Mutating a nanobody against a Vibrio vulnificus acetyltransferase

The target was a GNAT family N-acetyltransferase from Vibrio vulnificus, or possibly one domain of it, with this sequence: ERIQERQSEAGWFYIHIWLDGKLVGQLEFRSFSPEPETGYVHLVYLLPEVRGSGLSQQVQVYLESELARAGCNRAVLSVSRTNARALRFYKRNGWVYCCANPKHDETDFYQLQLRA

The starting nanobody, numbered sequentially rather than by an antibody scheme, was: QVQLVESGGGSVQAGGSLRLSCAASGKTLSTFSLGWFRQAPGKEREGVAALLPLLGLTYYADSVKGRFTVSLDNAKNTVYLQMNSLKPEDTALYYCAADSALWLFSRSGDNADYWGQGTQVTVSA

A model of the two together, with the target as the first chain:
Amino acid sequence: ERIQERQSEAGWFYIHIWLDGKLVGQLEFRSFSPEPETGYVHLVYLLPEVRGSGLSQQVQVYLESELARAGCNRAVLSVSRTNARALRFYKRNGWVYCCANPKHDETDFYQLQLRA
Amino acid sequence: QVQLVESGGGSVQAGGSLRLSCAASGKTLSTFSLGWFRQAPGKEREGVAALLPLLGLTYYADSVKGRFTVSLDNAKNTVYLQMNSLKPEDTALYYCAADSALWLFSRSGDNADYWGQGTQVTVSA
Repeated sequence: ERIQERQSEAGWFYIHIWLDGKLVGQLEFRSFSPEPETGYVHLVYLLPEVRGSGLSQQVQVYLESELARAGCNRAVLSVSRTNARALRFYKRNGWVYCCANPKHDETDFYQLQLRA
Repeated sequence: QVQLVESGGGSVQAGGSLRLSCAASGKTLSTFSLGWFRQAPGKEREGVAALLPLLGLTYYADSVKGRFTVSLDNAKNTVYLQMNSLKPEDTALYYCAADSALWLFSRSGDNADYWGQGTQVTVSA
């Protein structure tokens, strides 16, 4: 009911999150990357009205669970240096600065050690 | 702040059932990741079951899948662990836990924000 996989593709997760019949979130991530045992998060988005409810933290646990089950011990993402809201969310959920993104001047990589 | 109080532990013969309860005072449990952990003497504490109430997701250790069920009663602000088909190896001190980021796979479990004091479950052959 609340977690919906939009499409099936090996190693990819295209997820919609529903509360009370309303679409409130979208996740996009994969359990593979150029680095071994490392997943990659493309999108974590929740509507503003559900932020601060504990949902974002539960979404983080879900994401970690799915990546760990797929064999990852680490996850990475890239984010704009100026996206203060996203950075606060990632840092609150244990993501740590890794390095600048050499392909895109405005973005940095952040990493997360999966608790397994 | 949140206080967690477990109850429902006891002694039962193998094959029997027990229902553990963990009542919370303070904050509403549905905003937390919730878990049950257990520790047998001389062993490390291990995760048994977890619940993400807002997402409606449950997780179970392989050793208890199909036998244990975790649930939350929002009106009573109480999380339950229904334990069926109990085995002697289920004997342990059982703890409930609540945390903003609690994860079942963490063997330490020590990082949860709130823990109950534990309730003993003893399963005789």

However plausible they look, all the structures and binding effects described here were computed, and none was measured.

The first variant combined Ser33→Asn in CDR1 with Leu55→Phe in CDR2. With these mutations, predicted association with the target deteriorated sharply. In the starting design, the binder's Ser33 had grazed Gln58 and Val61 on a target helix, while its Leu55 had nestled against the target's Ile3, Leu55, Gln58 and Val59. The variant could not be placed reliably on the target. Both new side chains were larger, so crowding was plausible, but neither could be blamed individually. The starting design remained the template, the best design so far and the basis for the next variant.

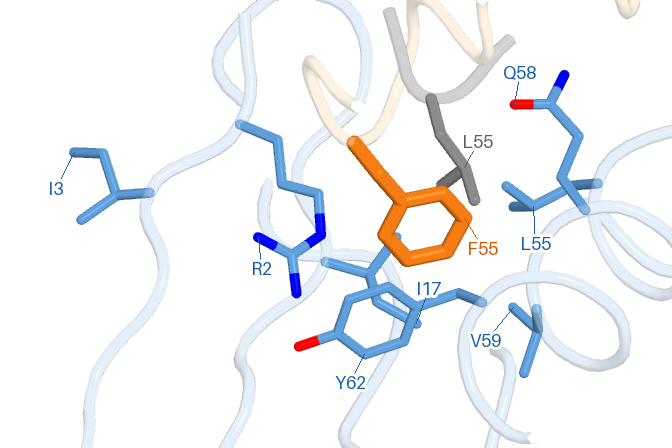
The binder's Leu55→Phe beside target Ile3, Ile17, Leu55, Gln58 and Val59, with the old side chain in gray, the new one in orange and the target's residues in blue. The close-ups each come from a single predicted structure, whose polar contacts are dashed; a bond that most other predictions lack is treated as absent in the text.

Next came Phe32→Tyr in CDR1 and Asp110→Gly in CDR3. In summary, the pair was a predicted improvement. Position 32 hydrogen-bonded to target Gln58 through its backbone both before and after, and position 110 had no lasting contact in either form. Elsewhere, the binder's Leu55 gained a contact with Ile17 on a target strand. This suggested slightly snugger seating, although the gain could not be assigned to either mutation. Both entered the template.

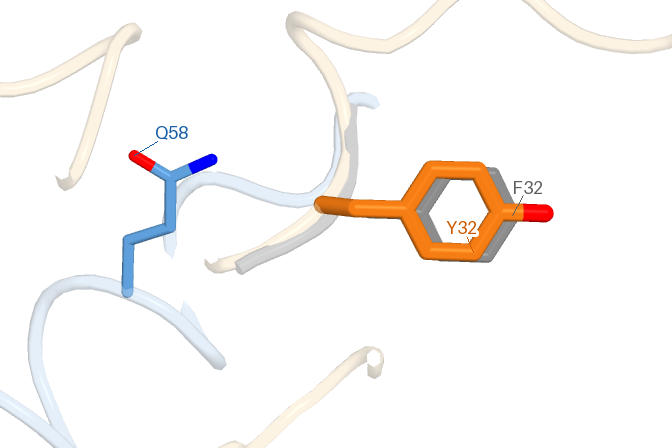
The binder's Phe32→Tyr beside target Gln58.

The following variant carried Arg107→Met in CDR3. After this mutation, the target was expected to be bound far less well than by the template. Arginine had only brushed target Ala116, methionine found no stable partner, and the binder's Leu55 lost its contact with target Ile17. These small differences did not explain so large a drop. The charged side chain may have helped shape CDR3 or supported binding from a distance. Arg107 was kept.

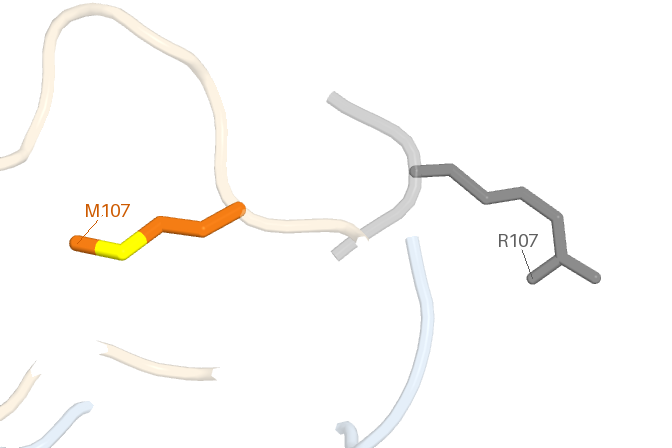
Arg107→Met, with the old binder laid onto the new pose and no target residue near enough to draw.

With Trp103→Gln, also in CDR3, modelled association deteriorated greatly. The tryptophan had lain against Glu64, Ser65 and Ala68 of the target helix and against Arg115 in the target's C-terminal loop, also hydrogen-bonding to the backbone of Arg115. No dependable binding pose emerged with glutamine. Glutamine can donate a hydrogen bond too, but it lacks the broad, rigid indole ring, which had probably bridged helix and loop. The template retained Trp103.

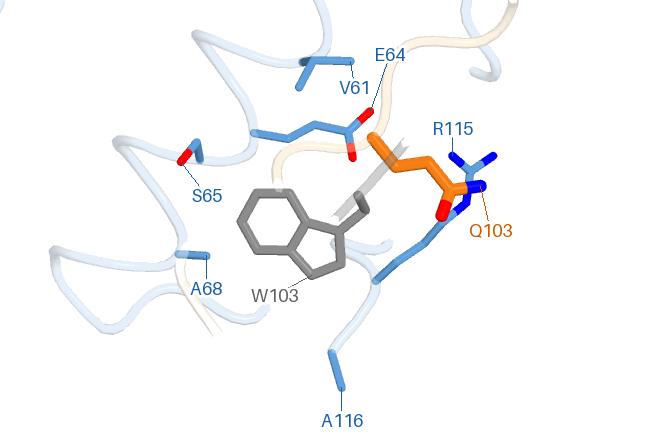
The binder's Trp103→Gln, laid onto the template's pose, near target Glu64, Ser65, Ala68 and Arg115.

Ser33→Lys was then tested in CDR1. The computed verdict was a major setback. Serine had made only glancing contact with target Gln58 and Val61, yet lysine left the complex without a credible pose. A lightly touching residue need not have room to grow: the long, charged side chain probably fitted poorly where serine had sat, and the same lack of space could have affected the earlier asparagine. Ser33 stayed.

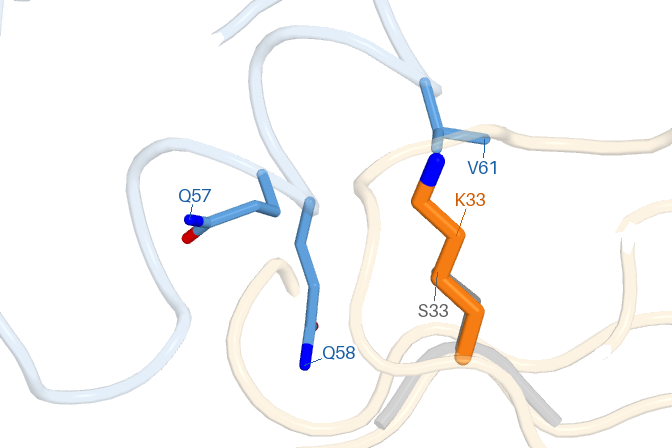
The binder's Ser33→Lys, laid onto the template's pose, near target Gln57, Gln58 and Val61.

Following Leu55→Tyr in CDR2, the target was predicted to be bound much more weakly than by the template. The binder's leucine had occupied a largely hydrophobic patch between strands and helix, formed by target Ile3, Ile17, Leu55, Gln58, Val59 and Tyr62. The tyrosine variant had no well-defined position on the target. Its flat ring was probably too big for a space suited to leucine, as the earlier phenylalanine may have been, and its hydroxyl would have been costly to bury without a partner. The mutation was dropped.

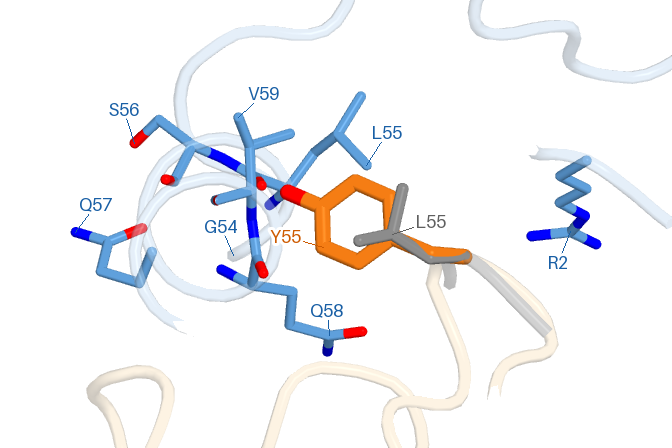
The binder's Leu55→Tyr, laid onto the template's pose, near target Arg2, Leu55, Gln58 and Val59.

Another variant paired Thr31→Phe in CDR1 with Leu52→Asp in CDR2. With these two, association appeared to deteriorate severely in the prediction. Thr31 had skimmed target Ser53, Gly54 and Gln58, and Leu52 had rested on the helix at Gln58, Val61 and Tyr62. No trustworthy pose remained. Aspartate would have set a charge against a mostly nonpolar surface, and phenylalanine added bulk at the rim, so either or both could have been responsible. Neither was carried forward.

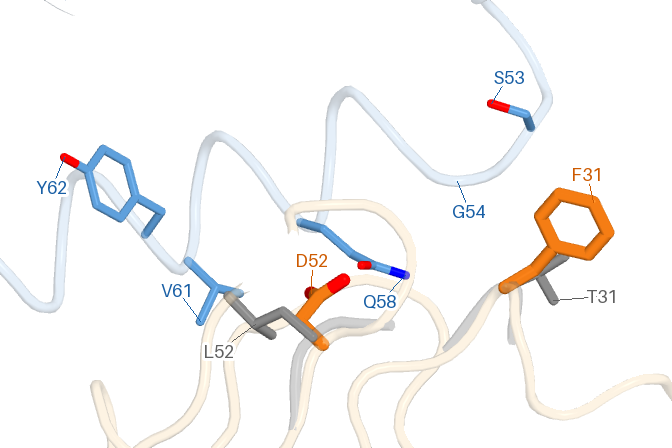
The binder's Leu52→Asp and Thr31→Phe, laid onto the template's pose, near target Ser53, Gly54, Gln58, Val61 and Tyr62.

For Leu57→Val in CDR2, the computed result was an improvement. Leucine had contacted target Ile3 and Tyr62, and valine reached the same two residues, so the contacts alone did not account for the gain. Valine is still hydrophobic but is shorter and has fewer conformations to give up on binding, which may have let it cover this spot at lower cost. Val57 joined the template.

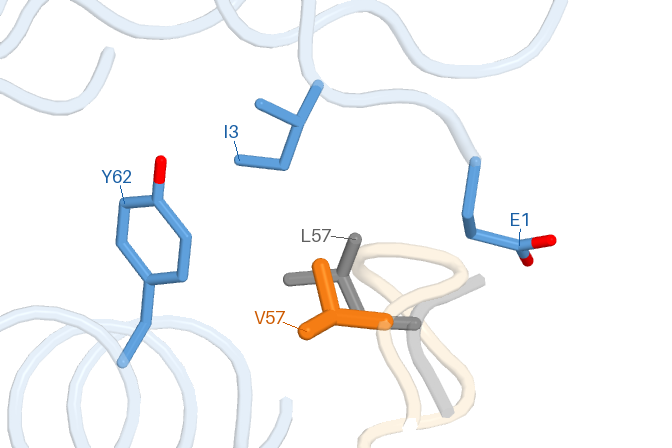
The binder's Leu57→Val beside target Ile3 and Tyr62.

After Leu52→Glu in CDR2, the target was expected to be held far more poorly than by the template. Leucine's packing against target Gln58, Val61 and Tyr62 gave way to a complex that could not be modelled with confidence. None of those neighbors offered a positive charge to compensate a buried carboxylate. This mutation, made alone, suggested that the earlier aspartate could have been harmful even without its partner mutation. Leu52 was retained.

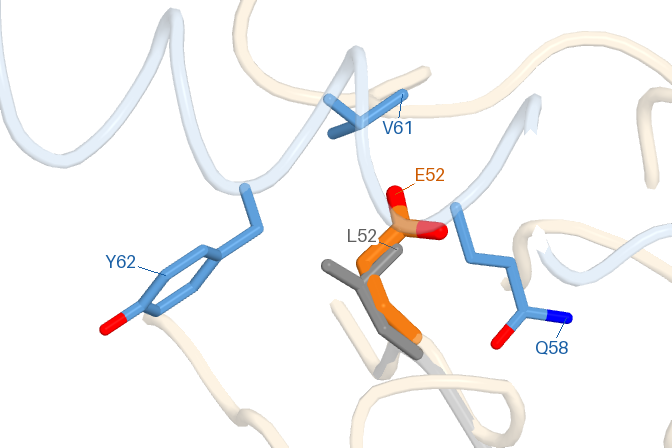
The binder's Leu52→Glu, laid onto the template's pose, near target Gln58, Val61 and Tyr62.

The next variant joined Leu52→Ile in CDR2 to Gly110→Asp, which restored the original CDR3 residue. With this pair, computed association fell steeply. Leu52 had again been seated on target Gln58, Val61 and Tyr62, whereas Gly110 had no consistent contact, and the variant gave no reliable pose. The interface location of position 52 made it the likelier cause, but an effect of aspartate on the CDR3 loop could not be excluded. The template was unchanged.

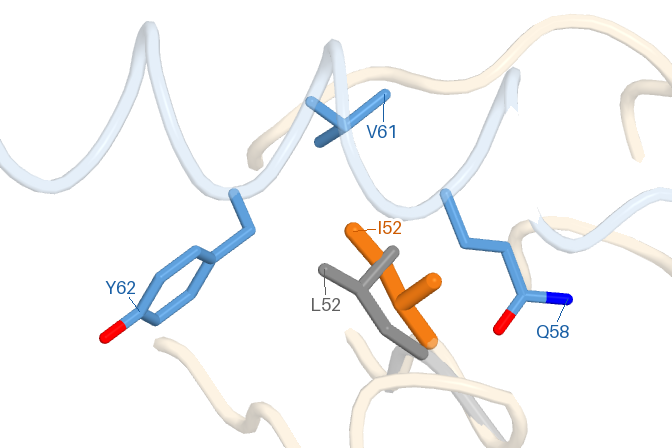
The binder's Leu52→Ile, laid onto the template's pose, near target Gln58, Val61 and Tyr62.

Tyr59→Phe removed a hydroxyl group from CDR2. It amounted to a predicted setback. Tyrosine had leaned on target Ser65, Glu66 and Arg69 and formed a hydrogen bond with Glu66. Phenylalanine still packed on the helix, now at Tyr62, Ser65 and Arg69, but the hydrogen bond was gone. The binder's Lys65 also came close to the like-charged target Arg69. The hydroxyl had probably both secured the ring and helped hold this edge of the binder in a favorable position, and Tyr59 stayed.

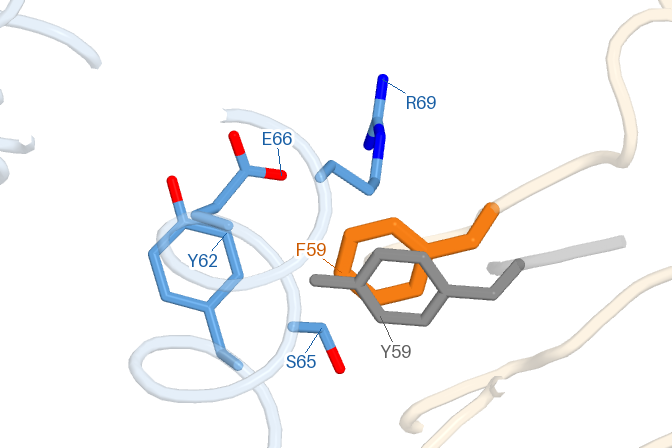
The binder's Tyr59→Phe beside target Tyr62, Ser65, Glu66 and Arg69.

Leu52→Ile was then made on its own. Following this mutation, modelled binding was far poorer than the template's. Where leucine had fitted against target Gln58, Val61 and Tyr62, isoleucine yielded no convincing pose, so it was enough to cause a large loss without the change at position 110. The two side chains share size and hydrophobicity, but isoleucine branches closer to the backbone. Together with the acidic substitutions, this implied that the site needed leucine's shape as well as its nonpolar character. Leucine remained in the template.

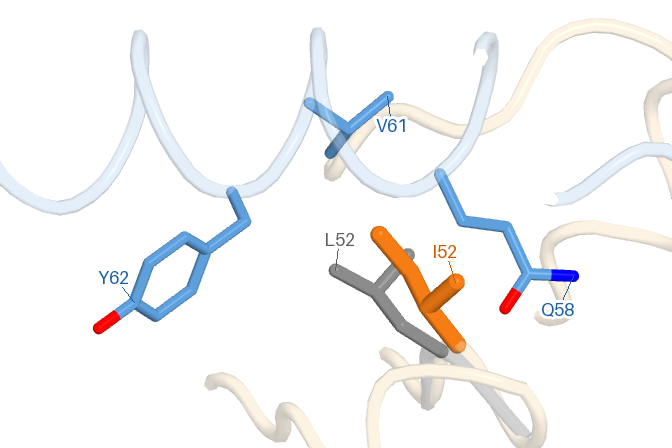
The binder's Leu52→Ile as a single mutation, laid onto the template's pose, near target Gln58, Val61 and Tyr62.

With Tyr32→Ile in CDR1 and Leu55→Lys in CDR2, predicted association deteriorated drastically. Tyr32 had supplied a backbone hydrogen bond to target Gln58, and the binder's Leu55 had filled the patch around target Ile3, Ile17, Val59 and Tyr62. The variant's placement on the target was uncertain. Lysine would have brought a charge into that greasy patch, while losing the aromatic ring at position 32 may have reshaped CDR1. Their effects could not be separated, and both were discarded.

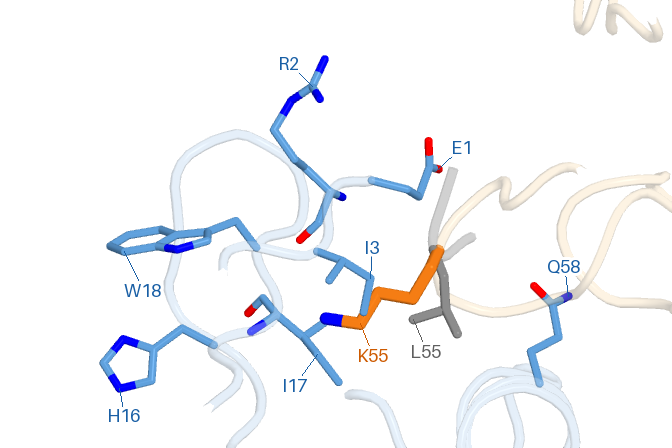
The binder's Leu55→Lys, laid onto the template's pose, near target Arg2, Ile3, Ile17 and Gln58.

The computed outcome for Ser100→Gly in CDR3 was an improvement. Serine had lightly touched target Gln57, and glycine lightly touched both Gln57 and Val61. Such faint contacts said little about the cause. Removing the side chain may have let the loop approach the helix more closely, or allowed a backbone conformation less accessible to serine. Gly100 was taken into the template.

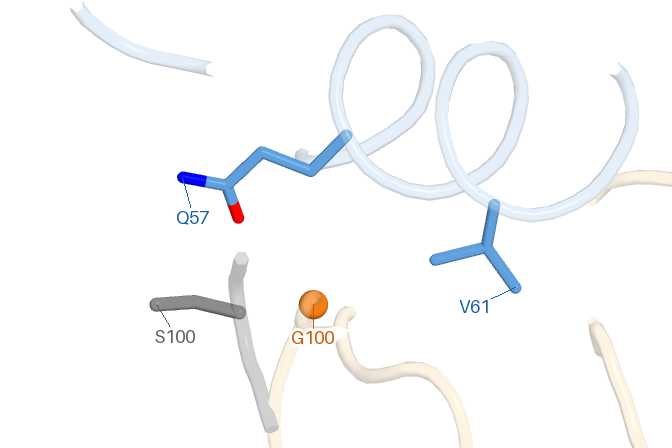
The binder's Ser100→Gly, with the old binder laid onto the new pose, near target Gln57 and Val61.

A further variant combined Ser33→Ile in CDR1 with Arg107→Asp in CDR3. Following these mutations, the target was expected to be bound much worse than by the template. Ser33 still sat at the fringe of target Gln58 and Val61, and Arg107 by now formed a backbone-to-backbone hydrogen bond with target Leu114. The variant produced no secure pose. Isoleucine added bulk and aspartate reversed a charge, each at a position where a single mutation had already fared badly, so either might have sufficed. Neither was adopted.

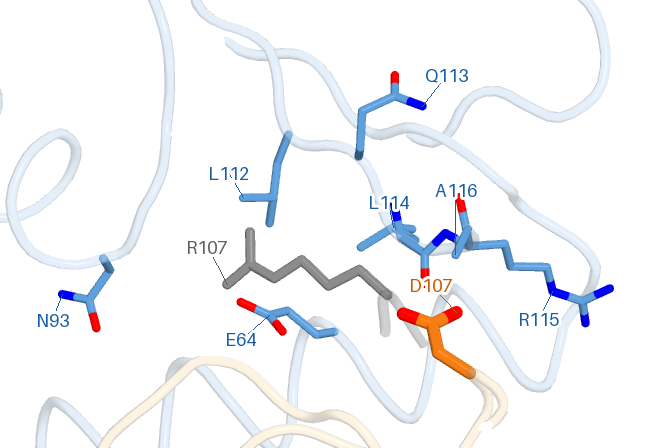
The binder's Arg107→Asp, laid onto the template's pose, near target Glu64, Leu114, Arg115 and Ala116.

The best design overall carried Phe32→Tyr, Leu57→Val, Ser100→Gly and Asp110→Gly. It was predicted to bind far better than the starting nanobody, although its modelled interface was only moderately confident. Its sequence was: QVQLVESGGGSVQAGGSLRLSCAASGKTLSTYSLGWFRQAPGKEREGVAALLPLLGVTYYADSVKGRFTVSLDNAKNTVYLQMNSLKPEDTALYYCAADGALWLFSRSGGNADYWGQGTQVTVSA

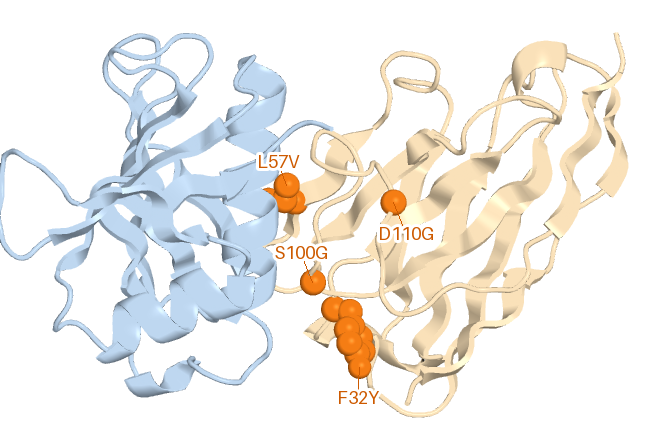
The whole final complex, with the target in pale blue, the binder in pale orange and the side chains that differ from the start as orange spheres.

For this target, the predictions favored a binder that gripped the helix running from target Leu55 to Arg69, along with the neighboring Ile3 and Ile17. CDR2 provided the hydrophobic core: Leu52 on target Gln58, Val61 and Tyr62, Leu54 near the start of the helix, Leu55 between helix and strands, and a compact Val57 on target Ile3 and Tyr62. The backbones of binder Ser30, Tyr32 and Leu54 hydrogen-bonded to target Gln58, and position 59 did better with a tyrosine hydroxyl for target Glu66.

In CDR3, Leu102 covered target Val61 and Glu64, and the backbone of Arg107 paired with target Leu114. The predictions favored keeping that arginine, as well as Trp103, although the tryptophan was no longer among the main contacts in the final model. They also preferred small residues close to the helix, with serine at binder position 33 and glycine at 100. The changes they disfavored were a charge or altered branching at 52, an aromatic ring and probably a charge at 55, a larger side chain at 33, and loss of the hydroxyl at 59.